# Fitting a nanobody to a helix-and-loop patch on a DUF1499 protein

The surface covered by this nanobody was a patch of helix and loop on a DUF1499 domain-containing protein from Acidimicrobiales, where exposed hydrophobic side chains lay beside a lysine and some accessible backbone. All structures and outcomes here are a structural model's predictions, plausible but never verified by measurement.

Target sequence: MASGTVSTQRRISIAAPVDAAAAHVRAALTAQGGTPADDPTGISAKYGSQVLLRLIGGWFIPASKFPMKATASLVPTATGTDVVLDVSDAMGVGVKAGIKGKYERGVTELADALAARLAG

Starting nanobody: QVQLQESGGGLVQAGGSLRLSCVASGRTSGLDTMVWFRQAPGKERKFVAAIRGEGTKYAESVKGRFTISRDNAKNTVHLQMNSLKPEDTAVYYCHSFSSILNRDYWGKGTQVTVSS

Modelled complex:
Amino acid sequence: MASGTVSTQRRISIAAPVDAAAAHVRAALTAQGGTPADDPTGISAKYGSQVLLRLIGGWFIPASKFPMKATASLVPTATGTDVVLDVSDAMGVGVKAGIKGKYERGVTELADALAARLAG
Amino acid sequence: QVQLQESGGGLVQAGGSLRLSCVASGRTSGLDTMVWFRQAPGKERKFVAAIRGEGTKYAESVKGRFTISRDNAKNTVHLQMNSLKPEDTAVYYCHSFSSILNRDYWGKGTQVTVSS
């Protein structure tokens, strides 16, 4: 595991086949302000701004502007589809000293918002 | 909602000074950070200066020449721009992050033109 990475995970069950669940995931990511993209691990979207964090600093910007990546993996089940949602920091190289707690709040808040959209 | 209104732009010769103002109105509680950005024609919007409480931050290209300040009683942020250069020519935008509404707010911009 990468040292210092902030992340959290949620598991959401959707009573729909994989294709319909994927459409729901893309809609949730978009409604939260992301642009859905496919990658090897699932459907993902990026949030926040690397430029704002590095140029202005984490003490000046809200946690929602910290760079983060949400990735949804879809697992077919007997009753529908499970969505394994991973939200992690996307800061890359750098020291989180002094801002780690705020980053954790940002990651948690994004994960909770996306999970709520997927559950509805 | 929050409305941001910039003023104080204009035409000035190199070496001159201008003072920009941005007045915030509406639901201004939760506007902890106020930021100036600028955008030259055909370029991306770039960070200039930020203020939160007593803390300030500046882009390297403006350090020592520009000063950001805030008058909380009037919900106004200022950008004092001294020793202006032609490369400072841009539309200057006031911007704020609302921690309560989790939203960005932008003003309409004010043009600053620095002639040789």

Numbering runs sequentially along each chain rather than following an antibody scheme. Initially, binder T33, R52 and K57 gathered around target F60, binder F97 lay against target L52, I61, P62 and K65, and binder D104 formed a salt bridge with that lysine.

## The CDRs around target F60 and K65

In silico, R52M+G55W+F97W lowered affinity for the target. The candidate could not be placed reliably, so its contacts were unknown. In CDR2, methionine removed a side chain that had hydrogen-bonded to the backbone of target W59, while the tryptophans added bulk to CDR2 and CDR3. Any of these could have been responsible.

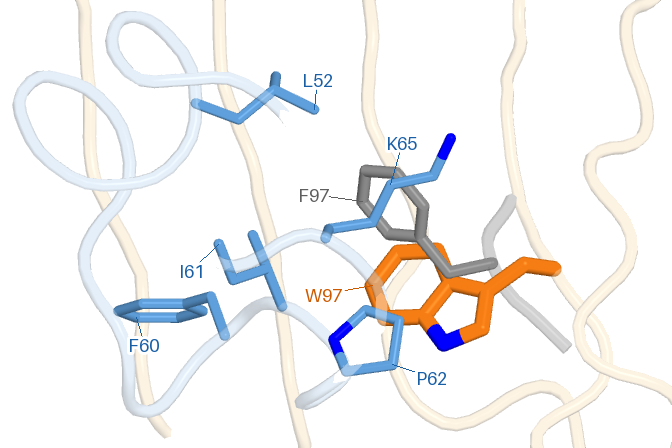
F97W overlaid on the parent's pose near target L52, I61, P62 and K65, with the old side chain gray, the new one orange and target residues blue. Each close-up shows one of several predicted models, with close polar atoms joined by dashes; the description keeps to bonds found in a majority of the models.

With the parent sequence as the baseline, T33M+F97A raised predicted affinity, and both mutations were kept. In CDR1, threonine had touched target F60 and hydrogen-bonded to its backbone. Methionine gave up that bond but spread across target F60, I61 and P62, plausibly suiting their nonpolar surface, while alanine retained only target K65. The binder also shifted, bringing its framework F37 against target L55 and moving its R52 hydrogen bond to the backbone of target F60.

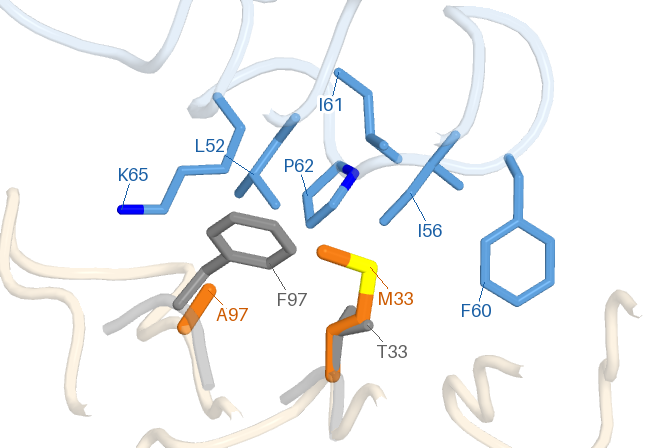
T33M+F97A near target L52, F60, I61, P62 and K65, with the old binder overlaid on the new pose.

Introduced into the binder, R52Y+A97W+N102R compromised computed affinity and was dropped. No dependable pose emerged. In the parent sequence, N102 of CDR3 had hydrogen-bonded to the target backbone at Q32, G33 and G48. A long arginine may have fitted poorly there, but the other mutations also added bulk.

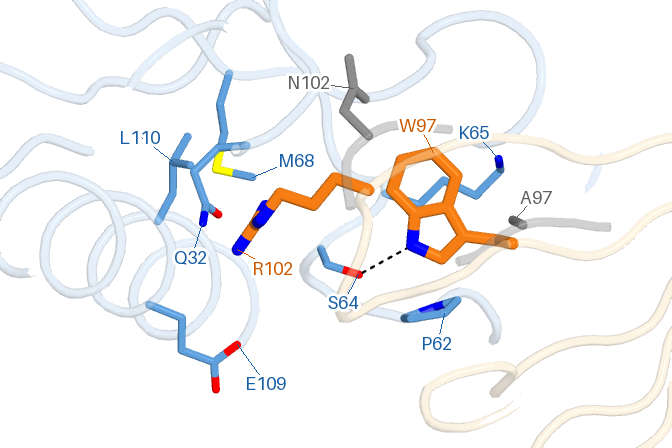
A97W and N102R beside target Q32, S64, K65 and E109.

Modelled alone, A97F raised affinity, and this candidate became the parent sequence. Where alanine had reached only target K65, the restored ring also covered G48, S49 and L52, apparently filling vacant space. Binder D32 gained a salt bridge to target K65, and binder F37 reached target V51. Only T33M now separated the design from the start, so the methionine seemed to account for the earlier gain.

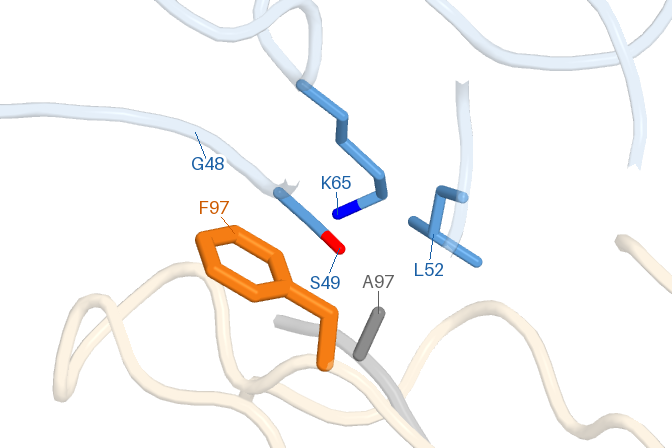
A97F among target G48, S49, L52 and K65, with the old binder overlaid on the new pose.

## CDR1 and CDR2 beside target I56 and F60

Against that parent sequence, D32S+M33F+V35F sharply lowered predicted affinity. The model found no convincing placement. Binder D32 had paired with target K65, M33 had lain across target L52, I56, F60 and I61, and V35 had touched target I56. Losing the charge, crowding CDR1 with rigid rings, or both could explain the result.

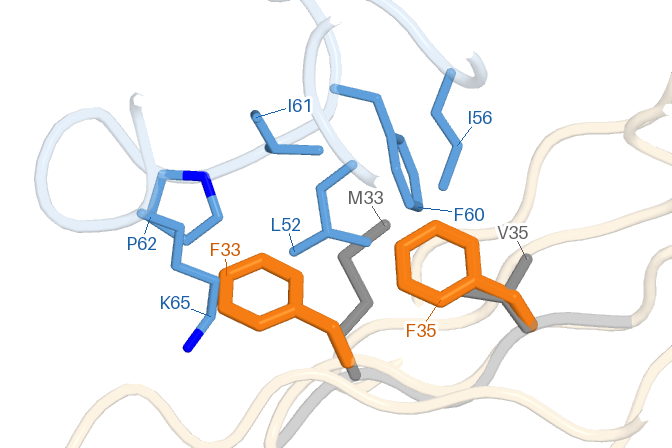
M33F and V35F overlaid on the parent's pose near target L52, I56, F60 and I61.

Built into CDR2, R52F+K57W left computed affinity severely compromised. Both original side chains had rested on target F60 while donating hydrogen bonds, R52 to the backbone of target F60 and K57 to that of target I56. The aromatic replacements gave no reliable pose, suggesting that extra rings did not automatically suit a hydrophobic neighborhood.

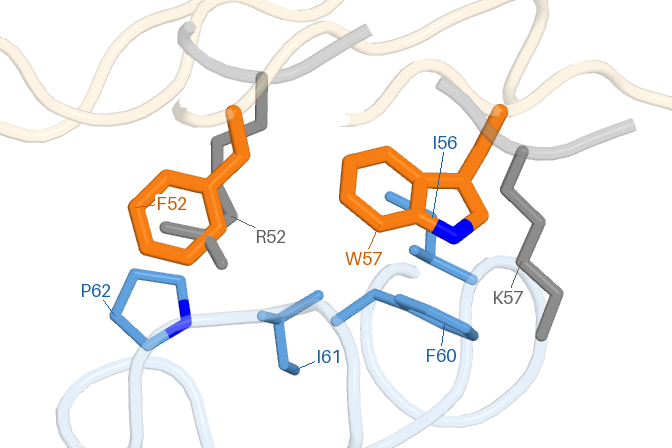
R52F+K57W beside target I56, F60, I61 and P62.

## CDR3 and its neighbors, from target V51 to K65

In silico, K57D+F97S+N102Y greatly lowered affinity. Aspartate still touched target F60 but could not donate lysine's hydrogen bond, and serine kept only target K65 from the ring's footprint. Tyrosine exchanged asparagine's bonds to the target backbone for contacts with target Q32, S64 and L110. The pose moved and binder D32 lost its salt bridge, leaving several possible causes.

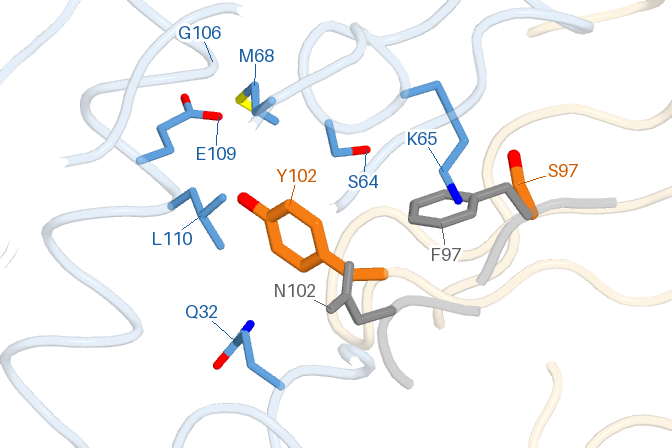
F97S and N102Y near target Q32, S64, K65 and L110, with the old binder overlaid on the new pose.

Relative to the parent sequence, M33I+H95K cut predicted affinity steeply. The candidate had no trustworthy pose. Isoleucine was shorter and more branched than the methionine it replaced, while lysine put a charge where H95 of CDR3 had leaned on target V51 and L52. This pair could not separate the two effects.

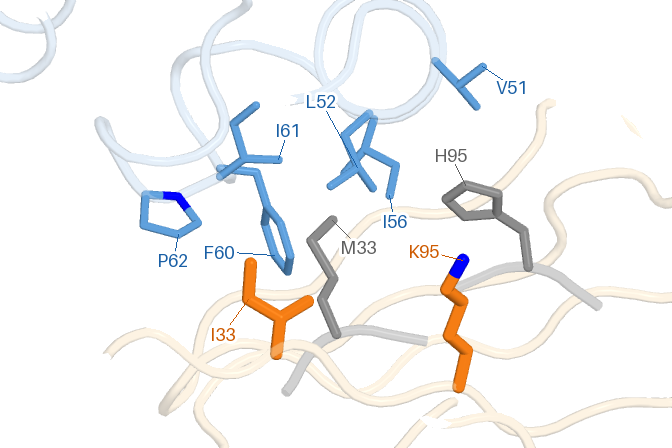
M33I+H95K beside target V51, L52, I56, F60 and I61.

Introduced alone, F97E badly compromised expected affinity. The ring had covered target G48, S49, L52 and K65, whereas the glutamate candidate could not be positioned with confidence. Any attraction to the target lysine apparently failed to repay the loss of a broad nonpolar surface.

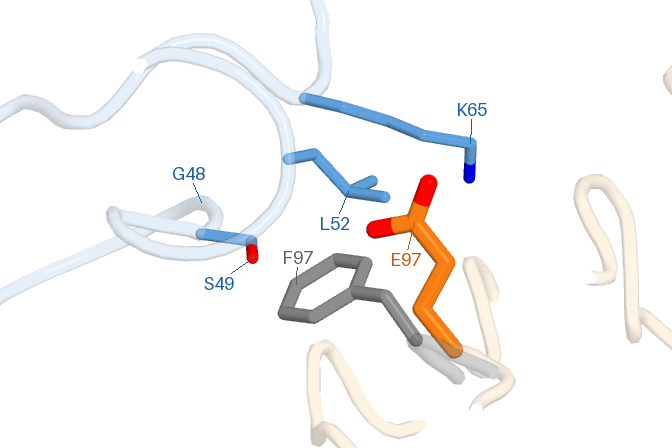
F97E overlaid on the parent's pose among target G48, S49, L52 and K65.

In the model, H95K by itself lowered affinity drastically. Again the pose was unresolved. Histidine's compact, often neutral ring probably suited target V51 and L52 better than a charged amine that was costly to bury. This mutation could have explained the M33I+H95K result alone, leaving the effect of isoleucine unknown.

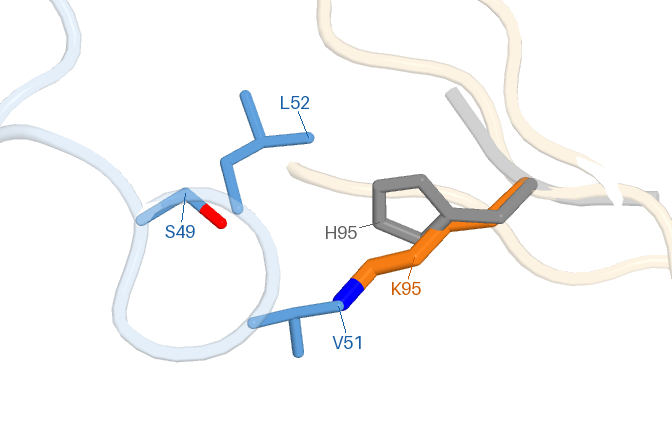
H95K overlaid on the parent's pose near target S49, V51 and L52.

Compared with the parent sequence, D104P kept predicted affinity near baseline and was not adopted. The CDR3 aspartate had hydrogen-bonded to target S49 and touched V51, whereas proline made no lasting contact. Binder H95 also lost its packing, but new hydrogen bonds joined the binder's F97 backbone to target K65 and binder S99 to target S64, perhaps compensating.

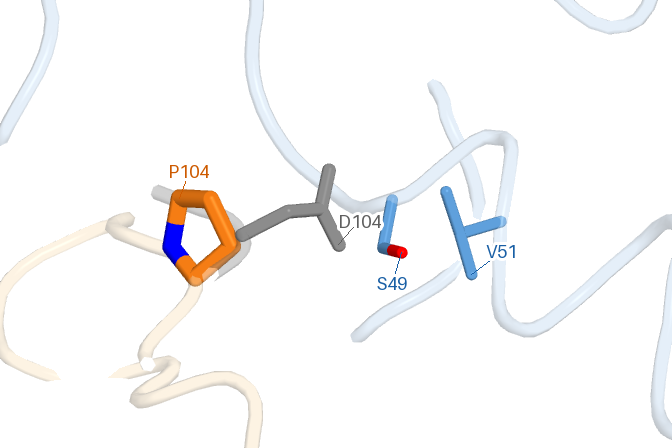
D104P beside target S49 and V51.

Placed in CDR1, D32I severely compromised computed affinity. Isoleucine could not maintain the salt bridge to target K65, and no credible pose remained. As a lone mutation, it suggested that this position favored a charged partner for the lysine over hydrophobic bulk.

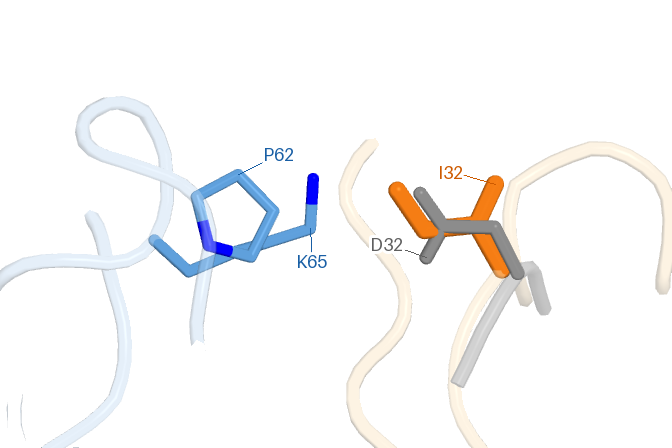
D32I beside target P62 and K65.

In silico, F97M lowered affinity by a wide margin. Methionine reached the same target residues as phenylalanine, G48, S49, L52 and K65, so its own contacts did not explain the loss. Elsewhere, binder F37, H95 and D104 all lost their packing against target V51, and binder R52 approached the like-charged target K102. The rigid ring may have helped seat the surrounding interface.

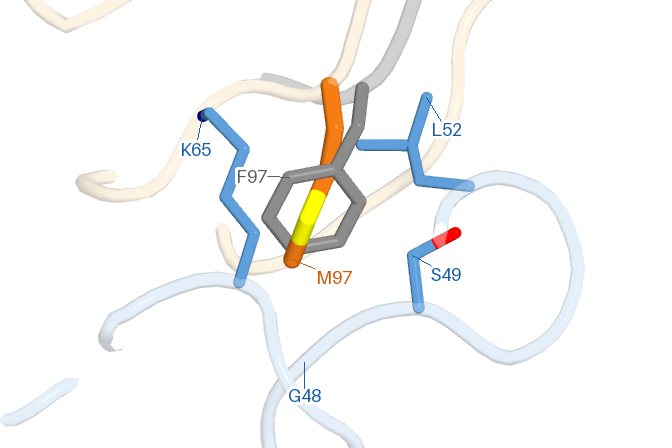
F97M among target G48, S49, L52 and K65.

## The target's F60 loop and adjoining helices

With the parent sequence as the baseline, I51K+R52S+L101I raised predicted affinity, and all three mutations were carried forward. In CDR2, isoleucine had only grazed target F60, and lysine made no persistent contact. Serine surrendered arginine's hydrogen bond and packing, merely brushing target F60. In CDR3, position 101 skimmed target G33 before and after, while binder N102 lost its bond to the backbone of target K46.

These contacts did not explain the gain. Removing a long, flexible arginine may have eased the fit, but no mutation in this set was tested alone.

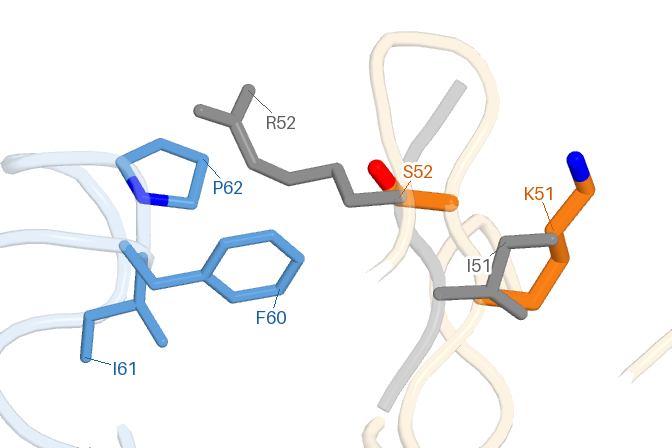
I51K and R52S beside target F60, I61 and P62.

Introduced into the new parent sequence, D32W+F97L left expected affinity heavily compromised. No reliable pose was found. The candidate lacked both the acid that had paired with target K65 and the ring that had lain against it, consistent with the earlier single mutations at these positions.

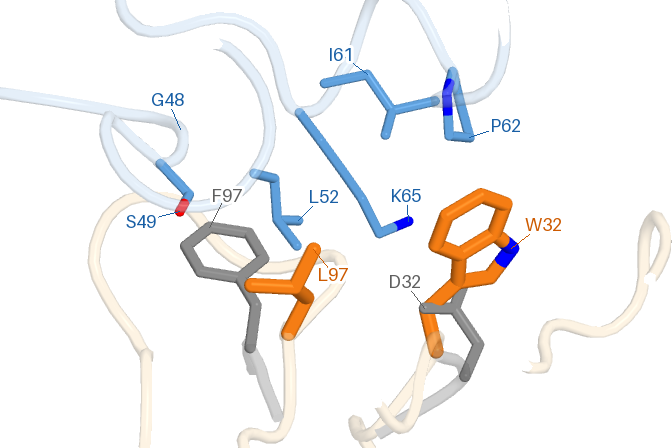
D32W+F97L overlaid on the parent's pose near target S49, L52, P62 and K65.

In the model, D32T+S52G+F97L also lowered affinity greatly. Its placement was too uncertain to read contacts. Threonine was small and polar but offered no charge for target K65, and leucine lacked phenylalanine's flat face. Glycine replaced a serine that had hardly touched the target, and its contribution could not be isolated.

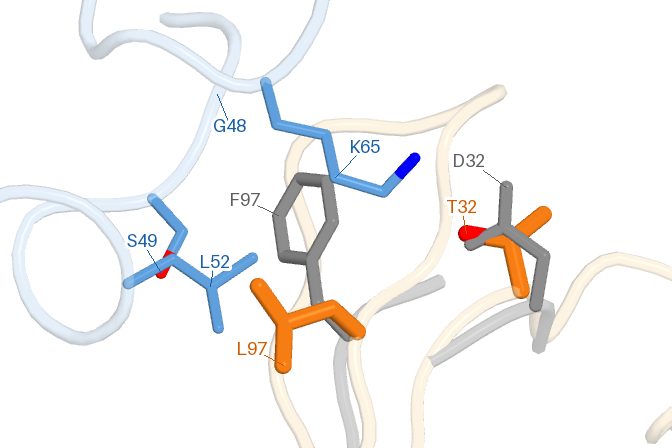
D32T and F97L overlaid on the parent's pose near target G48, S49, L52 and K65.

Against the parent sequence, the reversion M33T sharply lowered predicted affinity. Methionine had nestled against target L52, F60 and I61, whereas threonine only brushed target L52 and K65. Binder S52 settled onto target F60, but that apparently could not replace methionine's nonpolar reach.

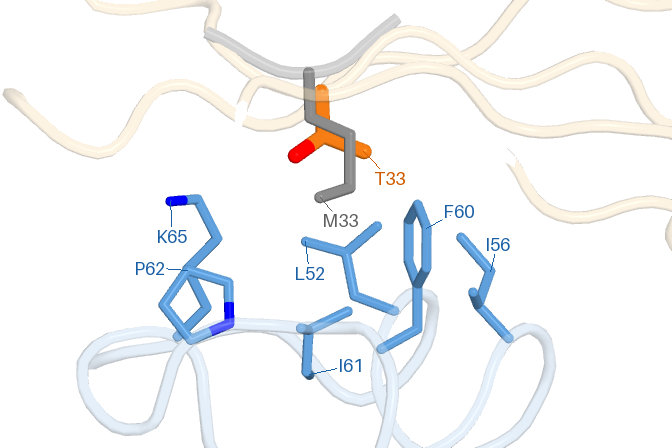
M33T among target L52, F60, I61 and K65.

## The interface as a whole

The best design carried T33M+I51K+R52S+L101I. It was predicted to bind far better than the start, with moderate confidence in its modelled interface.

Final nanobody: QVQLQESGGGLVQAGGSLRLSCVASGRTSGLDMMVWFRQAPGKERKFVAAKSGEGTKYAESVKGRFTISRDNAKNTVHLQMNSLKPEDTAVYYCHSFSSIINRDYWGKGTQVTVSS

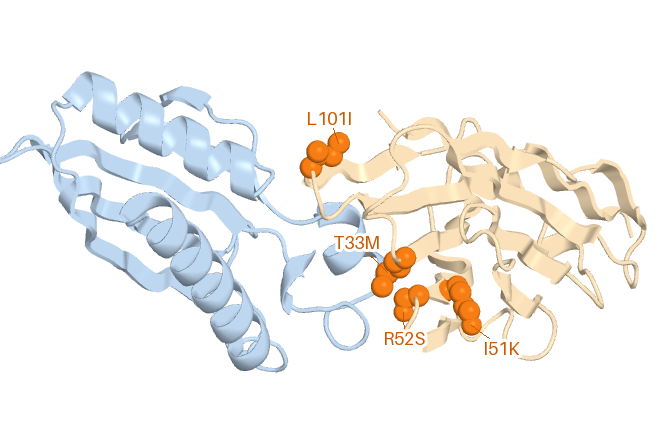
The final complex, with the target pale blue, the binder pale orange and side chains that differ from the start shown as orange spheres.

The predictions favored a hydrophobic center built on two binder residues: a long, flexible methionine at 33 against target L52, F60 and I61, and a phenylalanine at 97 across target G48, S49, L52 and K65. They also favored aspartate at binder position 32 to pair with target K65, and histidine over lysine at 95 beside target V51 and L52.

Around that center, binder V35, F37, F47 and W106 covered the target helix at V51, L55 and I56, while binder K57 and N102 hydrogen-bonded to the target backbone, although none of these was tested individually. Binder position 104 tolerated proline, and 52 accepted a small serine alongside other mutations.

The clearest things to avoid, according to the predictions, were shortening binder M33 to threonine, giving up the ring at 97, removing the acid at 32, and placing a charge at 95 or 97. Every candidate that added aromatic bulk beyond the starting sequence also fared worse, though each carried several mutations.